# Mutational analysis of a nanobody against a CREG-like beta-barrel protein

The target is a CREG-like beta-barrel domain-containing protein from Bradymonadales.

Target sequence: MVECEKESGELEELRSEARALLKEARTGVLATLGRAEGTPYASVVDVAGAPKGGDLLLLLSDLAEHTRNLRVDARASVVVADAQGEGEVLERGRASFQGRVESVRGEALEALREHYLRCHPQARGYVGFADFNLYVLRVDRVRFVAGFGRMGWIEGEVWHALTED

Starting nanobody, numbered sequentially along the chain: QVQLQESGGGLVQAGGSLRLSCAAAGRTFEIQYVGWFRQAPGKEREFVGTMNWIADETYYADSVKGRFIISRDNAKNTVYLQMNSLKPEDTAVYYCAAFVFIEGGDKFTLYWGQGTQVTVSS

Computed backbone of the complex, before any changes:
């Protein structure tokens, strides 16, 4: 019983850090798989944490290389660093989100798009063009790094439970 | 690498019209979109409208749709904002912005002009 309470304290600290990173996330590096031989392709993208849960929102052009890659192979990863952290990059918190990207459709689209636009107001300048669509990275697992010596893998079920309010 | 210069701002009475210009220079072949944003005193910068640099596709904020028209003069690398039926609420500094994809980093970098003041008196 005592060991469970110690792990609960560390888990709660991890939960707090994960929620903060997700809430403040604005820019990330998106990794996709090249269409010919599956070669990794990395690109800088704007991101927003979904308003509920631990998934990430992306507004992507249909013409972009990463979007064309995702249509053939939806597997992707996004790295997000603590944008408000101080000190050297290696001393700041960051997370690598692994999962699959799918388009946002149906009744959820309008609300999630408005949430994304609140995070990225300048995107109002291009969200209305036909080649832009809203996507979600459905997170399967997260590599969370909180500086030197503090790191771990979080499986998707745990991650979503951590980031549920 | 892209320079923008706005002009055409000024004082106008409500119901009047004004045309703003945004002249682009430098590596203009990299521009995907050119748009207009505005910022009233004490408020956040807000979207007004954008135009595809290559095509005739335009997109406007609801607050200006039907009153503002974006057009382009390809020979002069210039985008215009024709503002009609102006209201006091349109008073703001108007900024031109160029949306440029950075090769290798599939997101827009924005280049901004210096802004031009538009004042609509009642």

All structures and binding outcomes described here are computed predictions, not measurements.

## 1. Lys107 to Gln

The binder's Lys107, in CDR3, contacts target Val44 and forms a salt bridge with target Asp46. With Gln here, the design is predicted to underperform the starting nanobody, which remains the current lead. The variant cannot be placed reliably, but losing the charge pair is a plausible cause.

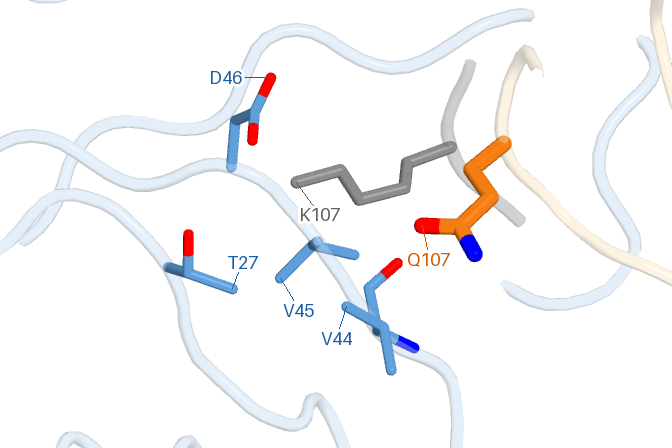
Lys107 (gray) to Gln (orange), with target residues including Val44 and Asp46 in blue. These views use one predicted model apiece and draw its polar contacts as dashes; the text goes by what most predictions agree on, which may be fewer bonds.

## 2. Tyr33 to Phe

Tyr33, in CDR1, lies against target Tyr126, Phe129 and Phe132. Relative to the current lead, Phe strengthens the predicted association and is carried forward. It keeps these contacts, suggesting that this aromatic patch prefers a ring without a polar hydroxyl. Binder Tyr59 also adjusts its packing and gains a hydrogen bond to the target's Arg124 backbone.

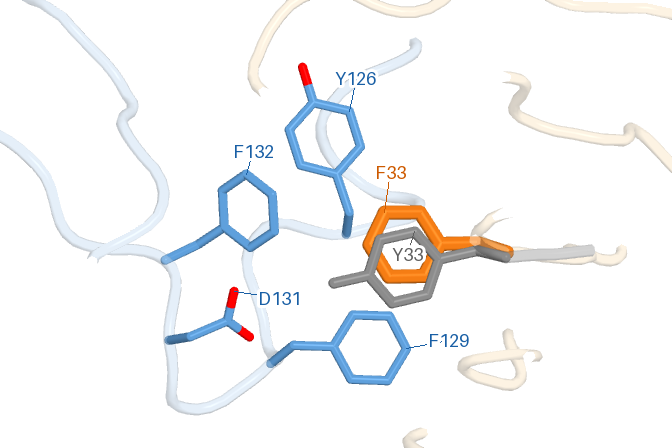
Tyr33 to Phe, with target Tyr126, Phe129 and Phe132.

## 3. Phe108 to Trp

Phe108, in CDR3, touches target Tyr126 and Phe132. For the Trp variant, predicted binding strength falls sharply. No dependable binding geometry emerges; the larger ring may not fit.

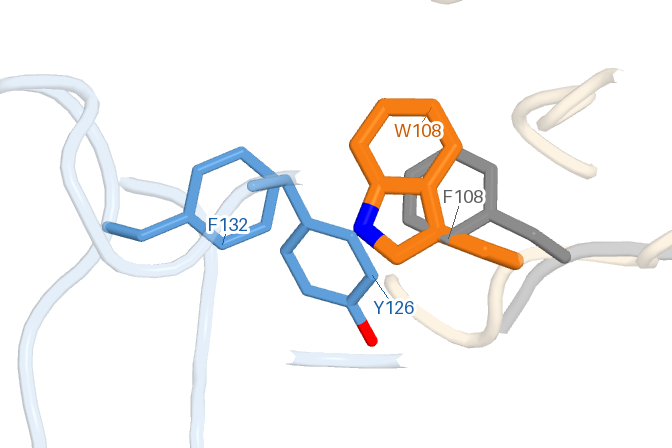
Phe108 to Trp, with target Tyr126 and Phe132.

## 4. Lys107 to Glu

This mutation reverses the charge of binder Lys107, which touches target Val44 and pairs with Asp46. It weakens the modelled interaction. Glu still reaches Val44, but the salt bridge disappears and the binder shifts, consistent with repulsion from Asp46.

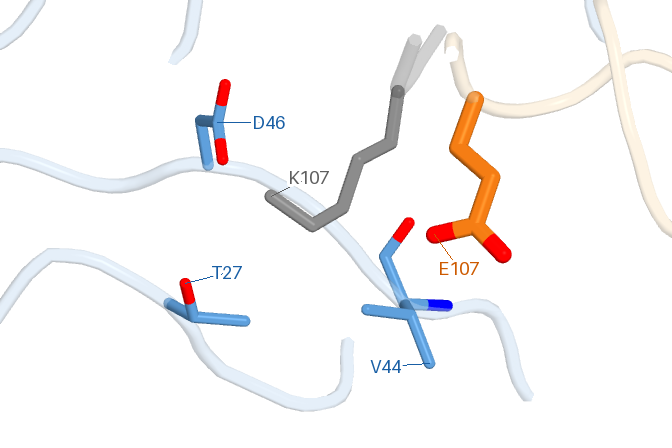
Lys107 to Glu, with target Thr27, Val44 and Asp46.

## 5. Phe33 to Tyr and Gly105 to Leu

Binder Phe33 sits on the aromatic patch, while Gly105, in CDR3, only grazes target Phe132. With Tyr and Leu in their places, the binding prediction is unfavorable. Tyr33 adds a hydrogen bond to target Asp131, and Leu105 hardly reaches target Val44. The result agrees with the earlier preference for Phe33, although Leu105 may also contribute.

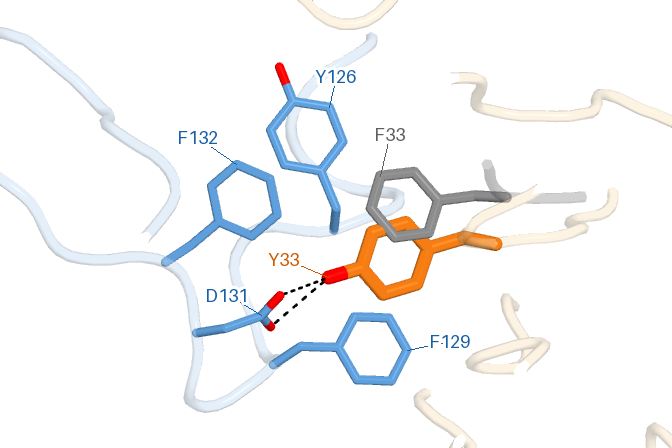
Phe33 to Tyr, with target Tyr126, Phe129, Asp131 and Phe132.

## 6. Phe108 to Ile

Ile replaces the binder ring that contacts target Tyr126 and Phe132. This design is predicted to outperform the current lead and succeeds it. Ile keeps both contacts, while binder Phe37 and Phe101 gain contacts with target Gln122 and Phe132, respectively. Some other contacts are lost, but the smaller side chain may let its neighbors settle more favorably.

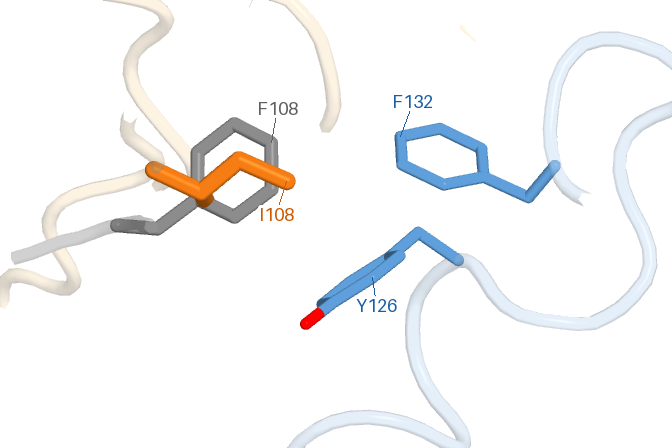
Phe108 to Ile, with target Tyr126 and Phe132.

## 7. Tyr59 to Trp

Tyr59, in CDR2, hydrogen-bonds to the target backbone at Arg124, Tyr126, Val127 and Gly128. Compared with the current lead, Trp greatly weakens the predicted association. It still lies against target Gly128 and Phe129 but keeps only the bond to Arg124. An indole probably cannot replace a hydroxyl that both donates and accepts hydrogen bonds.

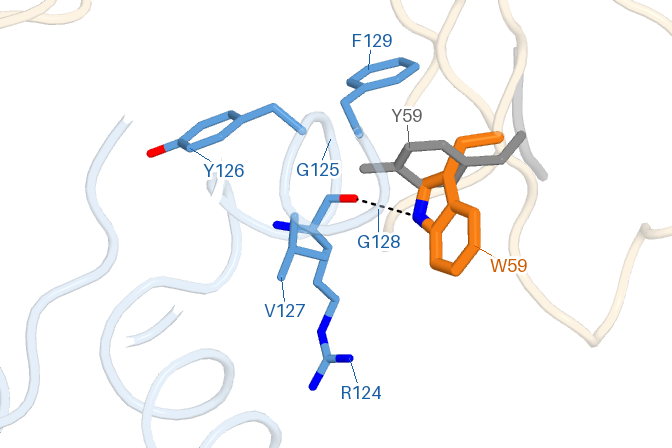
Tyr59 to Trp, with target Arg124 through Phe129.

## 8. Glu57 to Ser

Glu57, in CDR2, rests against target Phe129. In the Ser variant, computed binding strength stays about the same, and the current lead is retained. Ser scarcely reaches Phe129, suggesting that this contact contributes little.

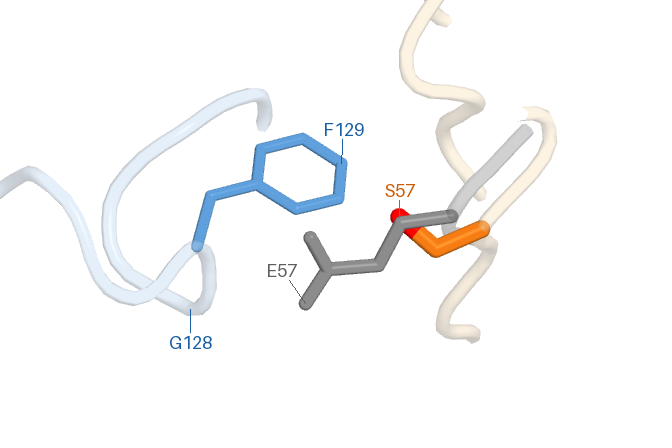
Glu57 to Ser, with target Gly128 and Phe129.

## 9. Asn52 to Arg

Asn52, in CDR2, also touches target Phe129. Mutation to Arg leaves the predicted interaction essentially unchanged, so this design is not adopted. Arg keeps the contact and adds a salt bridge to target Asp131, whose benefit may be offset by the cost of desolvating the charges.

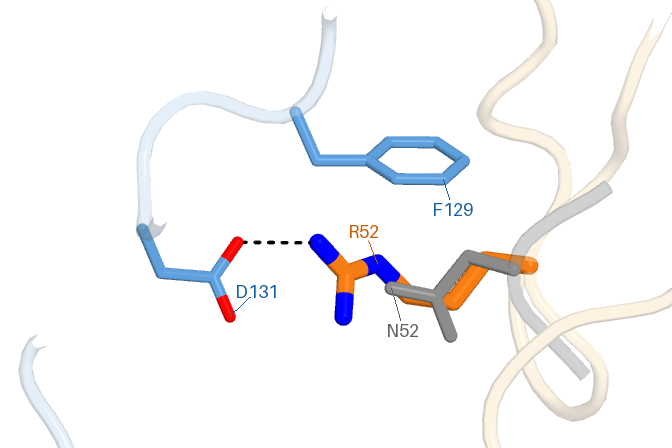
Asn52 to Arg, with target Phe129 and Asp131.

## 10. Glu57 to Phe

An aromatic ring replaces binder Glu57 beside target Phe129. The predicted effect on binding is unfavorable. Phe touches the same target residue, so the contacts do not explain the decline.

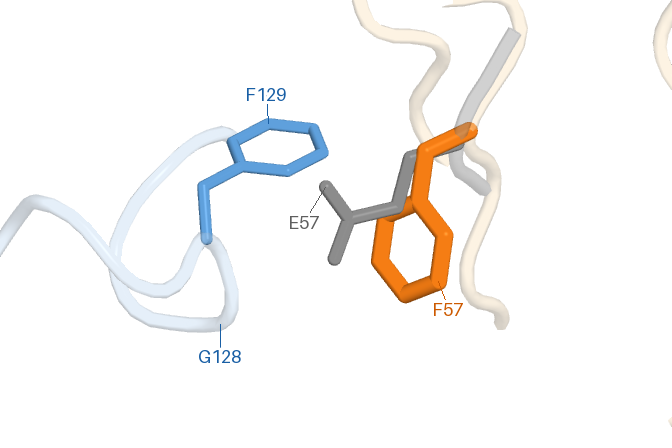
Glu57 to Phe, with target Gly128 and Phe129.

## 11. Phe33 to Trp

Trp enlarges the CDR1 ring that meets target Tyr126, Phe129 and Phe132. The design is predicted to fall far short of the current lead. Its placement is uncertain, so crowding at the aromatic patch is only a possible explanation.

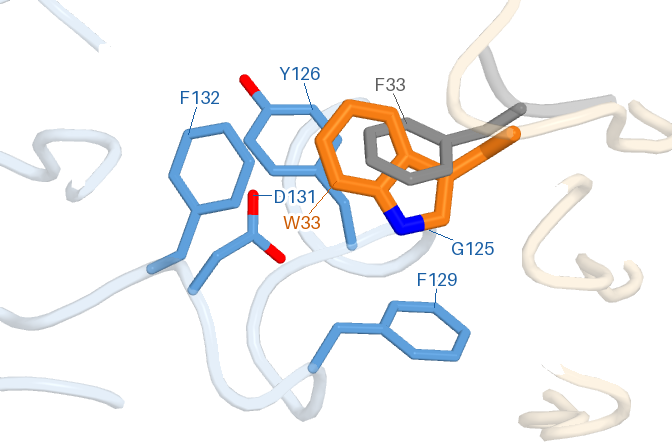
Phe33 to Trp, with target Tyr126, Phe129 and Phe132.

## 12. Asn52 to Arg and Lys107 to Arg

Binder Asn52 touches target Phe129, while binder Lys107 no longer holds a stable target contact. Relative to the current lead, mutating both to Arg strengthens the predicted association, and both are kept. Arg52 pairs with target Asp131; Arg107 contacts target Val44 and pairs with Asp46. Since Arg52 alone is neutral, the gain appears to need Arg107, by itself or together with Arg52. Its longer reach may steady the Asp46 salt bridge.

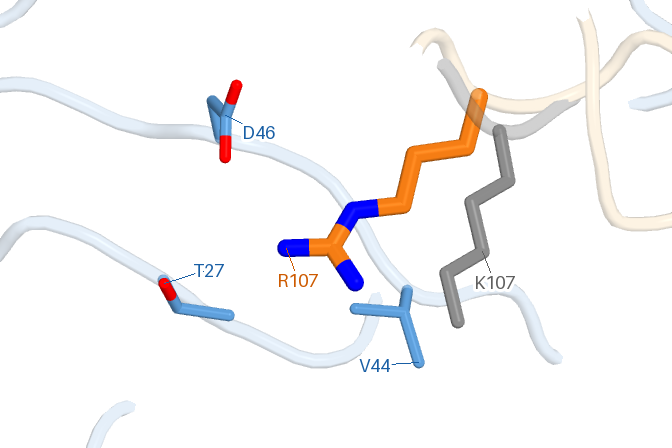
Lys107 to Arg, with target Thr27, Val44 and Asp46.

## 13. Leu110 to Asp

Leu110, in CDR3, leans against target Gln122. For the Asp variant, predicted binding strength grows, making it the current lead. Asp only brushes Gln122, which binder Phe99 now contacts, while binder Ile108 loses touch with target Phe132. The shorter side chain may make room for Phe99, though the contacts offer no firm explanation.

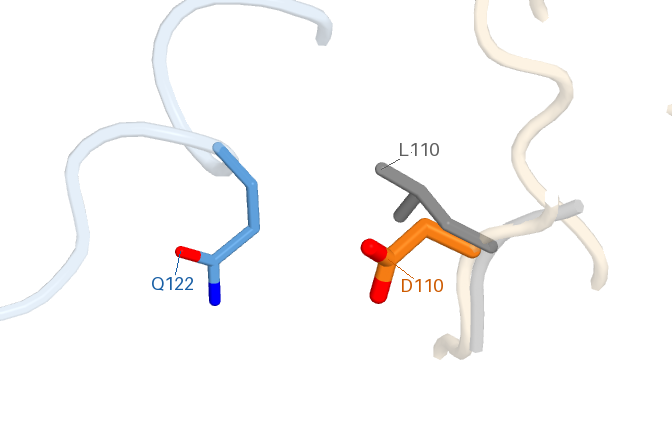
Leu110 to Asp, with target Gln122.

## 14. Phe99 to Leu and Ile108 to Phe

In CDR3, Phe99 spans target Gln122, Gly125 and Tyr126, and Ile108 touches target Tyr126. Introducing Leu99 and Phe108 greatly weakens the modelled interaction. Leu99 keeps only Tyr126. Phe108 reaches target Phe132, while binder Phe101 loses target Ser61 and Phe132. Reduced coverage at position 99 and renewed bulk at 108 could both contribute.

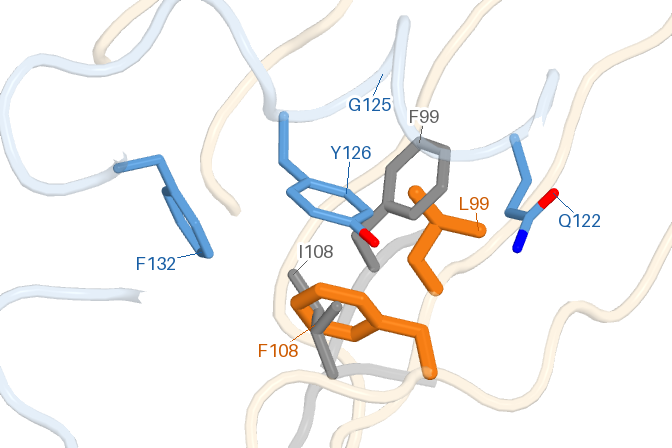
Phe99 to Leu and Ile108 to Phe, with target Gln122, Gly125, Tyr126 and Phe132.

## 15. Arg52 to Glu

Binder Arg52 contacts target Phe129 and pairs with Asp131. For Glu, the binding prediction is strongly unfavorable. No reliable complex is obtained, but repulsion from Asp131 would fit the tolerance of both Asn and Arg here.

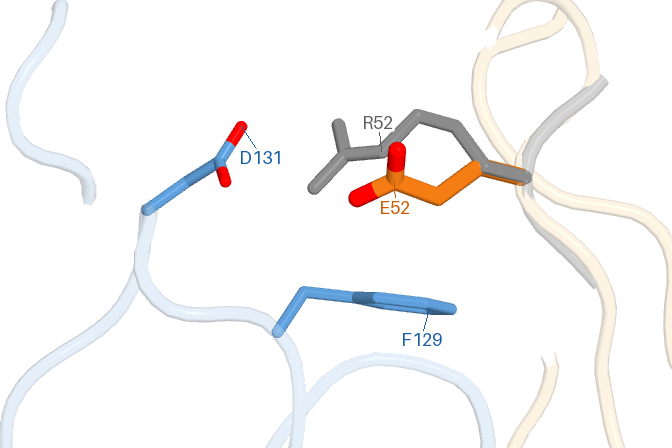
Arg52 to Glu, overlaid on the earlier design's pose, with target Phe129 and Asp131.

## 16. Phe33 to Met and Phe101 to Asn

Binder Phe33 occupies the aromatic patch, and Phe101, in CDR3, covers target Ser61, Leu63 and Phe132. With Met33 and Asn101, the design is predicted to underperform the current lead. Met preserves the patch contacts, whereas Asn makes no lasting contact. Lost hydrophobic packing at 101 is a plausible cause, but neither mutation is tested alone.

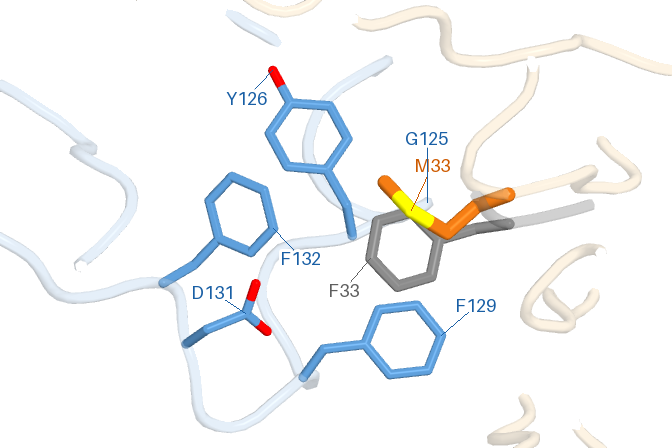
Phe33 to Met, with target Tyr126, Phe129 and Phe132.

## 17. Phe99 to Asp

Asp replaces the CDR3 ring lying across target Gln122, Gly125 and Tyr126. Against the current lead, it greatly weakens the predicted association. Asp hydrogen-bonds to Gln122 but gives up the other contacts, and binder Tyr59 loses its bonds to the target backbone at Arg124, Tyr126 and Val127. The ring may therefore support the neighboring hydrogen bonds as well as supplying hydrophobic contact.

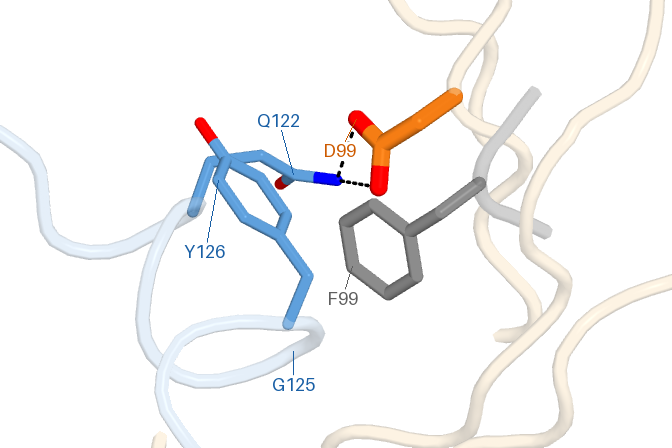
Phe99 to Asp, with target Gln122, Gly125 and Tyr126.

## Final design and target preferences

Design 13 is the best overall, with a confidently modelled interface and far better predicted binding than the starting nanobody. It carries Tyr33 to Phe, Asn52 to Arg, Lys107 to Arg, Phe108 to Ile and Leu110 to Asp.

Final sequence: QVQLQESGGGLVQAGGSLRLSCAAAGRTFEIQFVGWFRQAPGKEREFVGTMRWIADETYYADSVKGRFIISRDNAKNTVYLQMNSLKPEDTAVYYCAAFVFIEGGDRITDYWGQGTQVTVSS

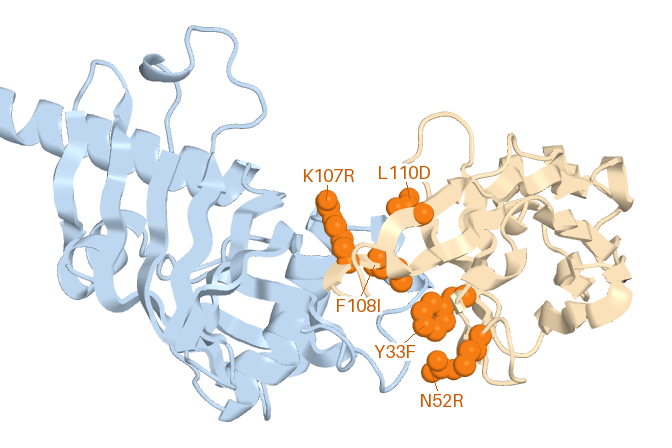
The final complex, with the target pale blue, the binder pale orange and the mutated side chains as orange spheres.

The predictions favor closely fitted hydrophobic side chains around target Tyr126, Phe129 and Phe132: Phe at binder positions 33, 99 and probably 101, and the smaller Ile at 108. They favor Tyr59 for hydrogen bonding to the target backbone between Arg124 and Gly128, and Arg107 with Arg52 opposite target Asp46 and Asp131, respectively. At the binder's more lightly engaged positions, Asp is preferred to Leu at 110, and either Glu or Ser serves at 57.

They disfavor Trp at 33, 59 or 108, Phe at 57, Gln at 107, and acidic residues at 52, 99 or 107. A larger ring or an added salt bridge does not by itself ensure better predicted binding.